# Shaping a minibinder for ribosome modulation factor

The target is ribosome modulation factor from Rhodanobacter.

Target sequence: MVKESPMQYPLQAWIEGHYARDCGEPREKCPYAHGSTMALAWYGGWSNRDQLDAAKDPAAETGD

Starting binder: PSARERARRRLEIYRRLFREAEELERLAWEEAERRGGSPYDALEALAEILAIIFGKASSSAMIFRLMRRLRRILKSGDPNWVETARRVIARELA

Predicted structure:
């Protein structure tokens, strides 16, 4: 049901941005429309990839 | 930590985020059904809120915290959870 549109969910866009940064793609290569909610999430993923590599994120370790 | 350990940590983060997002989708769908509203409108609102969280939260810790706050709002049965969530999350991100 809700899983039929995983590409519409911002987590998927976030992961795509994170992966794009791993592949060395610049922020300007975002595939989503400027100003869209998917673009926002993609940029967040692109930036967050740097944070994960540079700093340890203890909340992820705790599992909540 | 080695590059392999860092990759494993990232995969764990992704899996947990995906699981939390699925739970939020279920809760938003159920809330819309209880009110006789459109589940698709609820999921669209949820997607917009999640995009803000993912795009503006400064760390994975903040992402998890904000998703938990959103889950609590949805579980509370707040009939105006979209507006409540937008207000709470914007305050946390300020």
């Amino acid at each position: 049901m809700v899983k039929e549109s995983p590409m519409q969910y911002p987590l998927q866009a976030w992961i795509e941005g994170h992966y794009a940064r791993d592949c060395g793609e610049p922020r300007e290569k975002c595939p989503y429309a400027h100003g869209s909610t998917m673009a926002l999430a993609w940029y967040g993923g692109w930036s967050n990839r740097d944070q994960l590599d540079a700093a340890k994120d203890p909340a992820a370790e705790t599992g909540d | 930590p080695s590059a392999r350990e860092r990759a494993r940590r990232r995969l764990e983060i992704y899996r947990r985020l995906f699981r939390e997002a699925e739970e939020l989708e279920r809760l938003a769908w159920e809330e819309a059904e209880r009110r006789g509203g459109s589940p698709y409108d609820a999921l669209e609102a949820l997607a917009e809120i999640l995009a803000i969280i993912f795009g503006k939260a400064s760390s994975s810790a903040m992402i998890f915290r904000l998703m938990r706050r959103l889950r609590r709002i949805l579980k509370s049965g707040d009939p105006n959870w979209v507006e409540t969530a937008r207000r709470v999350i914007a305050r946390e991100l300020a």

All structures here are computer models, and every effect on binding is predicted from them rather than measured.

## 1. A47->P

Binder A47, in helix 2, rests against target P10. What happens when it becomes proline?

Result: The mutation is predicted to be neutral. The ring reaches target P6 and M7 as well as P10, but binder S58 loses a backbone hydrogen bond to target Q51, perhaps offsetting the gain. The starting design remains the reference, meaning the best so far.

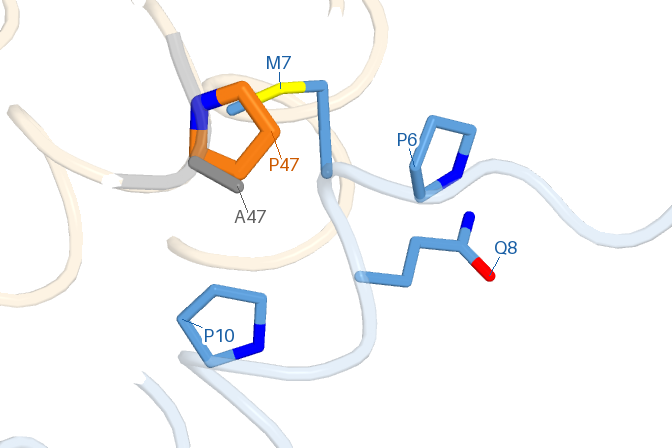
A47->P beside target P6, M7, Q8 and P10, with the old side chain gray, the new one orange and target residues blue. Each close-up shows one of several predicted models, with close polar atoms joined by dashes; the text counts only contacts that most of the models share.

## 2. A61->N

In helix 3, binder A61 only grazes target D57. How does asparagine compare?

Result: The calculation sees no real difference. N61 forms a hydrogen bond to the backbone of target P58, which apparently adds little.

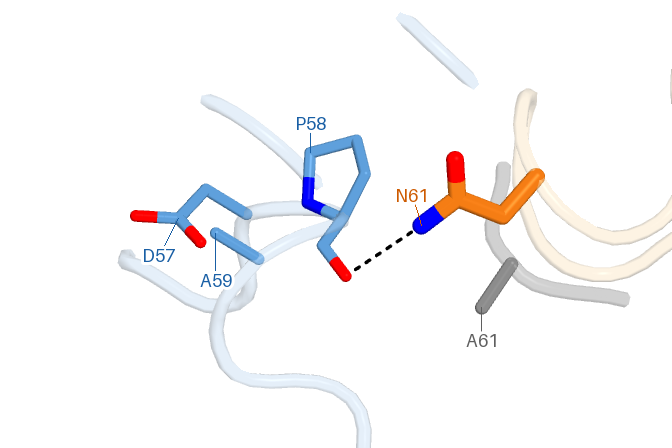
A61->N near target D57, P58 and A59.

## 3. G55->T

Binder G55, in helix 2, lies just within reach of target L40, A41 and G44. What does threonine do here?

Result: It comes out behind in the prediction, and no reliable pose emerges. A branched side chain may prevent the close approach that glycine allows.

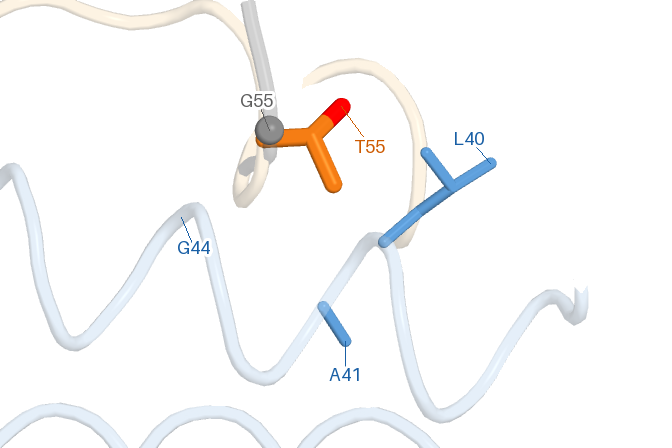
G55->T with target L40, A41 and G44.

## 4. F54->N

Next door, binder F54 nestles among target P10, L11, W14 and A41. How does a small amide fare in place of its ring?

Result: The calculation disfavors it and cannot place the binder with confidence. A polar group probably makes a poor partner for this nonpolar patch.

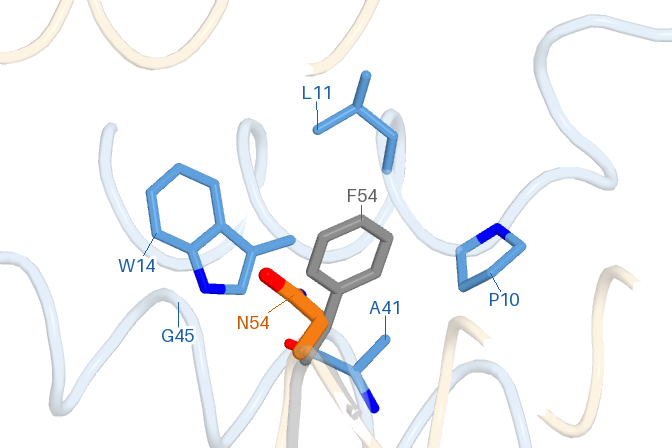
F54->N laid onto the earlier pose, among target P10, L11, W14 and A41.

## 5. L43->A

Binder L43, in helix 2, has no consistent contact with the target. Does trimming it to alanine matter?

Result: The prediction is essentially unchanged. A43 settles against target P6, while the backbone hydrogen bond from binder S58 to target Q51 disappears, possibly an even trade.

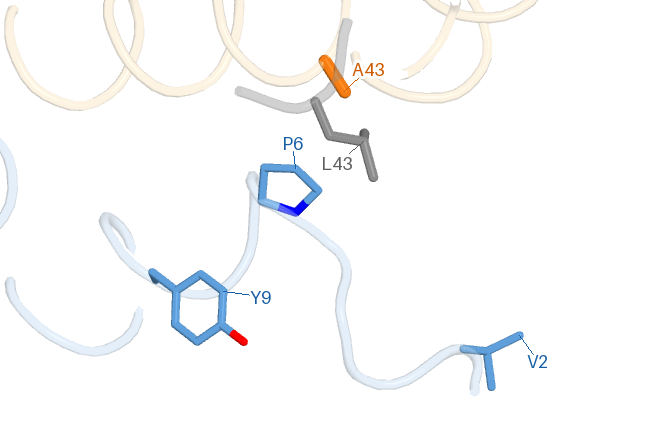
L43->A near target V2, P6 and Y9.

## 6. S60->N

Binder S60, in helix 3, hydrogen-bonds to target D57. What follows from exchanging its hydroxyl for an amide?

Result: This is a predicted gain, and the variant becomes the reference. N60 hydrogen-bonds to target N48 and the backbone of target E61, although binder S58 loses its bond to target Q51. The longer amide, both donor and acceptor, seems better placed to bridge polar groups.

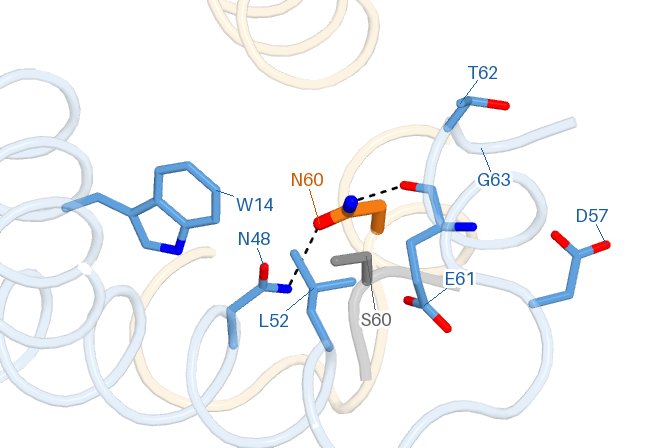
S60->N with target W14, N48, D57 and E61.

## 7. E44->I

In helix 2, binder E44 brushes target P6. Does replacing its charge with nonpolar isoleucine change anything?

Result: The two designs come out level in the prediction. I44 finds no lasting partner, so its hydrophobic surface probably goes unused.

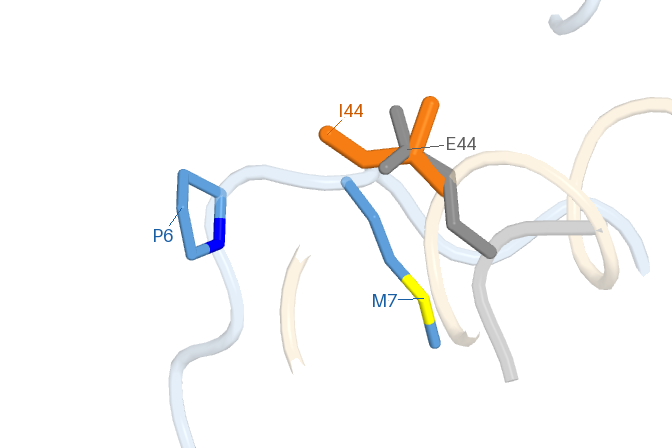
E44->I near target P6 and M7.

## 8. L17->I

Binder L17, in helix 1, lies against target L11 and W14. How does its isomer, isoleucine, compare?

Result: The swap is predicted to be deleterious. I17 touches the same residues, but neighboring binder F18 loses contact with target I15. Branching closer to the backbone may disturb the packing along this helix.

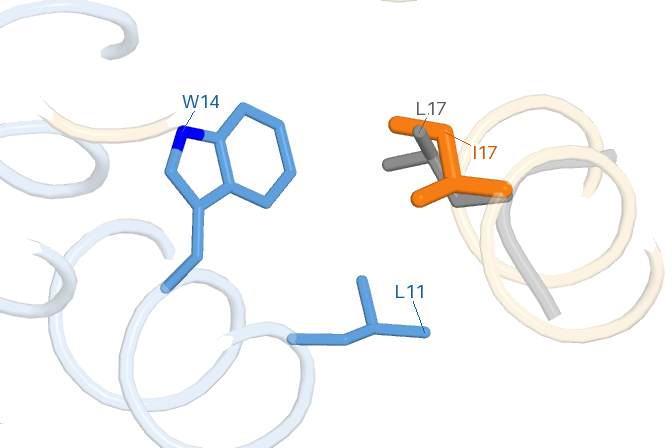
L17->I against target L11 and W14.

## 9. A51->W

Binder A51, in helix 2, contacts target P10 and T37. What happens with tryptophan in its place?

Result: The predicted loss is large, and the model yields no dependable pose. A space that suits a methyl group probably cannot hold an indole ring.

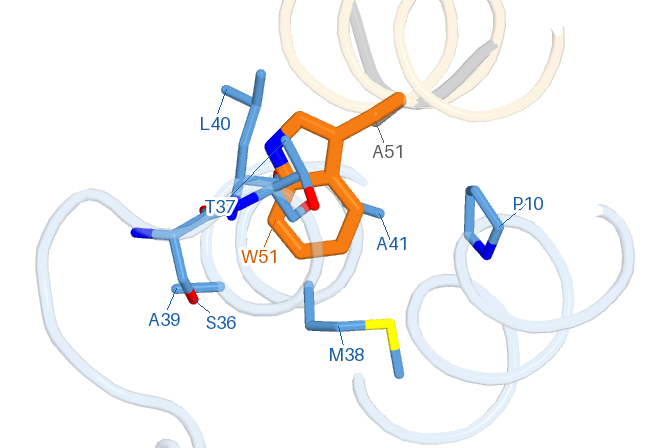
A51->W laid onto the earlier pose, near target P10, T37, L40 and A41.

## 10. N60->L

Back in helix 3, binder N60 bonds to target N48 and the E61 backbone. What does leucine, similar in size but nonpolar, do here?

Result: The calculation disfavors it, so N60 stays. L60 leans on target W14, but its side chain cannot form hydrogen bonds, and the new contact seems not to repay their loss.

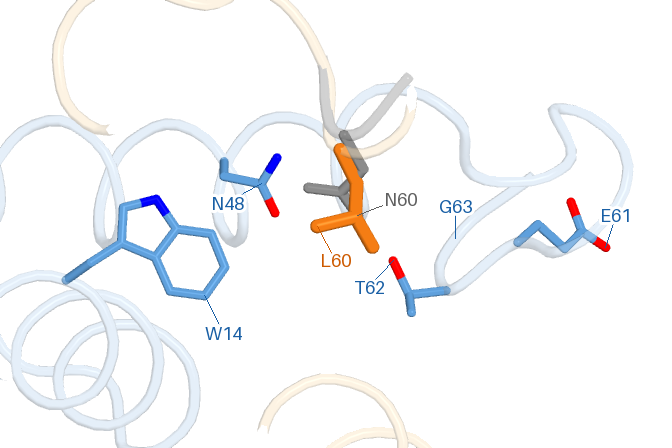
N60->L with target W14, N48 and E61.

## 11. F54->K

Binder F54 still sits among target P10, L11, W14 and A41. How does long, positively charged lysine fare there?

Result: It falls far behind in the prediction, with no trustworthy placement of the binder. The likely cost is burying a charge against nonpolar side chains.

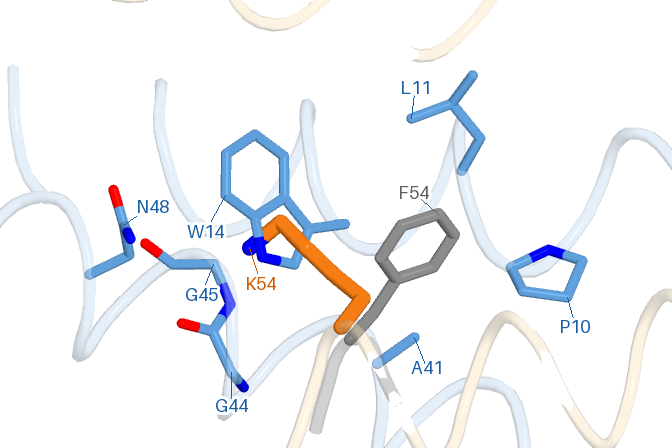
F54->K laid onto the earlier pose, among target P10, L11, W14 and A41.

## 12. A61->S

In the current reference, binder A61 touches target G63. What does adding a hydroxyl do?

Result: The predicted effect is neutral. S61 keeps no regular contact, and target M7 exchanges binder L46 and L50 for L43. Together with step 2, this suggests that position 61 contributes little.

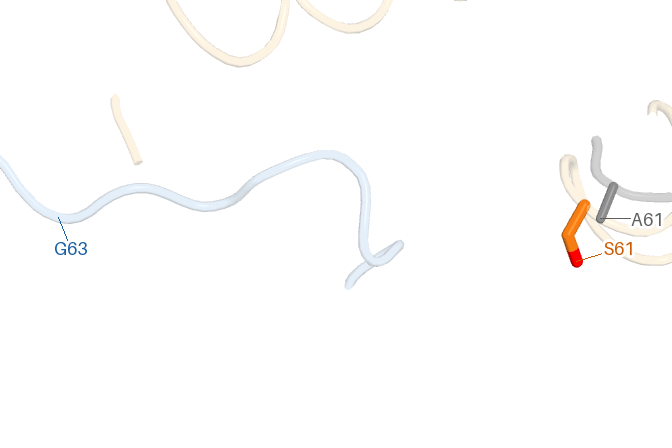
A61->S near target G63.

## 13. F54->L

The aromatic ring of binder F54 meets target P10, L11, W14 and A41. What happens when leucine takes over?

Result: A large predicted gain makes this the new reference. L54 keeps target P10, L11 and W14 and adds a backbone hydrogen bond to W14. The pose shifts: binder L50 gains target P10 and L11, binder E25 moves from target M7 to V2, and binder A51 leaves P10. Unlike asparagine and lysine, leucine preserves the nonpolar character, and its smaller size may let the binder seat better.

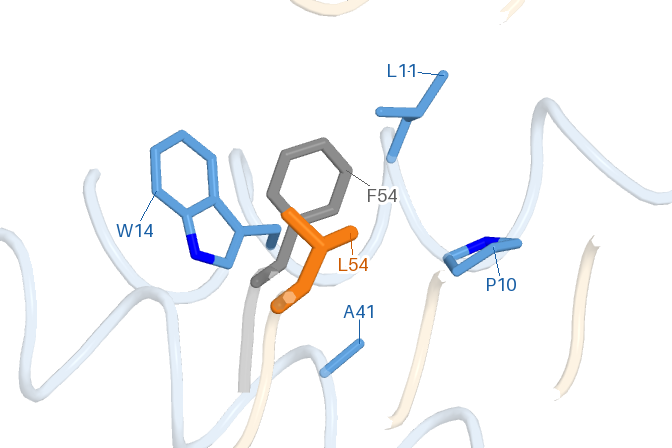
F54->L among target P10, L11, W14 and A41.

## 14. R10->Y

Binder R10, in helix 1, forms a salt bridge with target D22 but also lies near the positive charge of target R49. How does tyrosine compare?

Result: Neither design leads in the prediction, and the reference stands. Y10 hydrogen-bonds to target D22 and R49 and rests against D22 and L52. These contacts and the relief of repulsion may only balance the lost salt bridge and the cost of fitting a bulky ring.

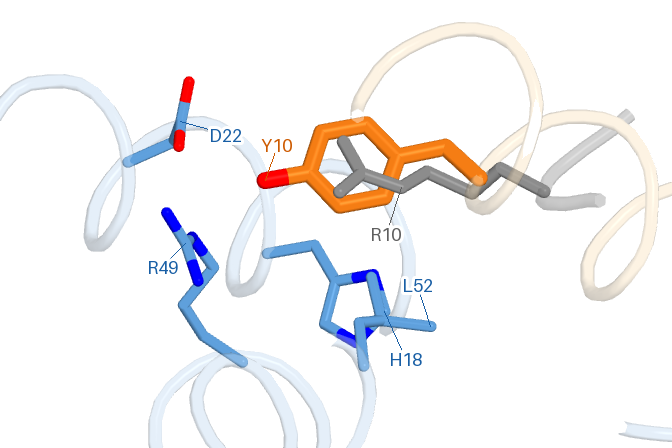
R10->Y with target H18, D22, R49 and L52.

## 15. L43->G

Binder L43 now lies against target P6. What follows if its side chain is removed?

Result: The outcome is a predicted loss. G43 only skims target P6 and M7, and binder E25 slips from target V2 back to M7. Since alanine is tolerated in step 5, albeit in an earlier reference, glycine may offer too little surface or loosen helix 2.

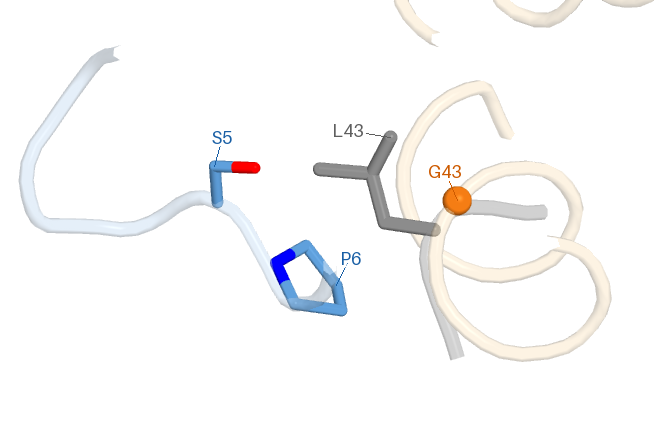
L43->G near target S5 and P6.

## 16. Y40->N

Binder Y40, also in helix 2, touches target P6 too. What does asparagine do in its place?

Result: The calculation has no clear preference. N40 makes only faint contact with P6, and binder W29 loses target V2, so these contacts appear dispensable.

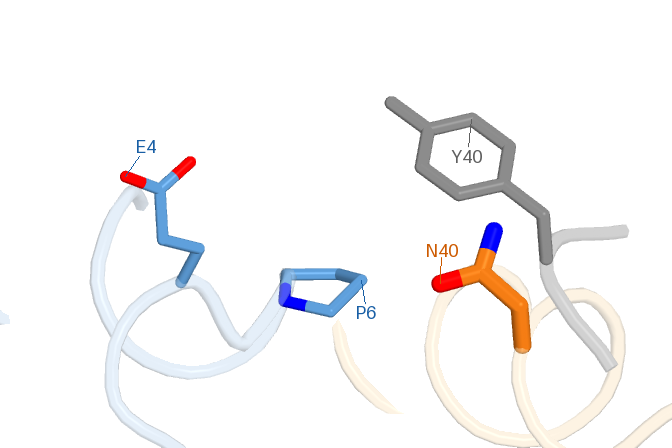
Y40->N near target E4 and P6.

## 17. G55->V

Binder G55 remains in light contact with target L40, A41 and G44. How does nonpolar valine fare there?

Result: It is strongly disfavored by the calculation. V55 meets target L40, but binder L50 loses target P10 and binder A51 loses target T37. New contacts from the binder's N-terminal end to target L52 and D53 do not compensate. As with threonine, the added bulk may push helix 2 out of position.

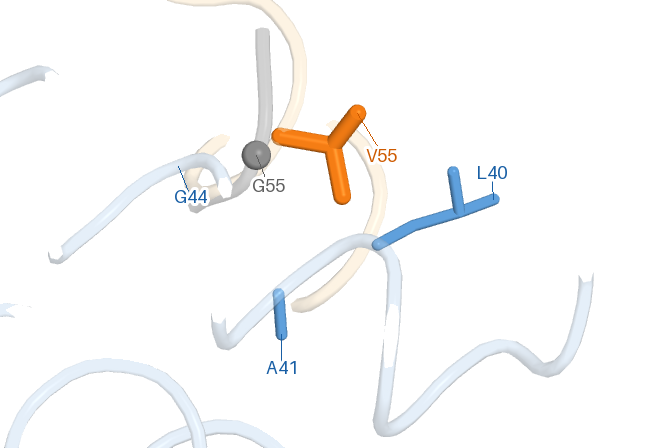
G55->V with target L40, A41 and G44.

## 18. R10->L

Binder R10 still pairs with target D22 while sitting close to target R49. What happens with leucine here?

Result: It comes out ahead in the prediction and joins the reference. L10 only brushes target H18, R49 and L52, so direct contacts do not explain the gain. Leucine may help by removing repulsion while being smaller and more helix-friendly than tyrosine.

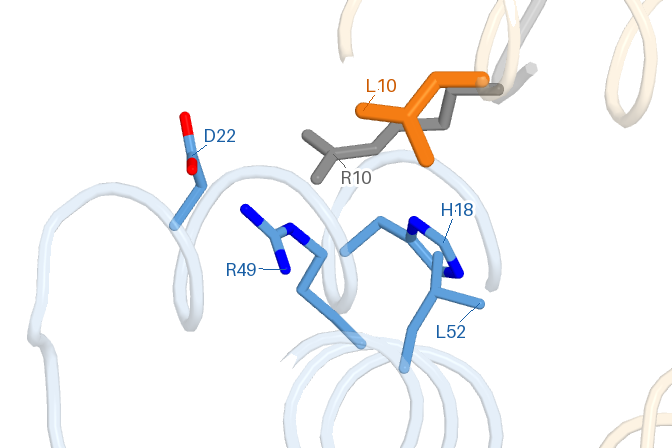
R10->L with target H18, D22, R49 and L52.

## 19. A21->L

Binder A21, in helix 1, sits against target L11. What does enlarging it to leucine do?

Result: The mutation is predicted to be deleterious. L21 reaches target M1 and M7 as well as L11, but binder L50 and L54 both lose L11. The larger side chain seems to win peripheral contacts at the expense of central ones.

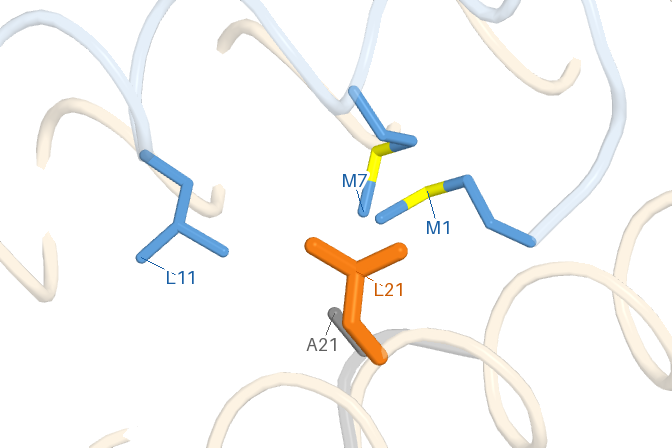
A21->L beside target M1, M7 and L11.

## What this target wants

The best design is the reference from step 18, carrying R10->L + F54->L + S60->N. It comes out far ahead of the start in the prediction, with a confidently modelled interface.

Final binder: PSARERARRLLEIYRRLFREAEELERLAWEEAERRGGSPYDALEALAEILAIILGKASSNAMIFRLMRRLRRILKSGDPNWVETARRVIARELA

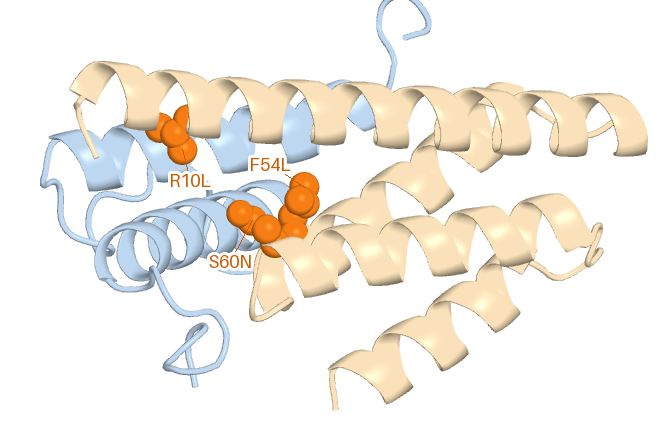
The final complex, with the target pale blue, the binder pale orange and the side chains from R10->L + F54->L + S60->N as orange spheres.

The predictions favor a closely fitted nonpolar surface over target M7, P10, L11, W14 and I15. Binder Y14, L17, F18 and A21 supply it from helix 1, and A47, L50 and L54 from helix 2. Shape matters here: leucine is preferred to isoleucine at 17, and strongly preferred to phenylalanine at 54. Where the chains approach closely, small residues are favored, namely alanine at 21 and 51 and glycine at 55.

Around this core, the calculation prefers asparagine at binder position 60, hydrogen-bonded to target N48, and leucine at binder position 10, near target R49. Binder positions 40, 44, 47 and 61 tolerate the mutations tried without predicted benefit. The predictions argue against polar or charged side chains at 54, leucine at 60, glycine at 43, and added bulk at 21, 51 or 55.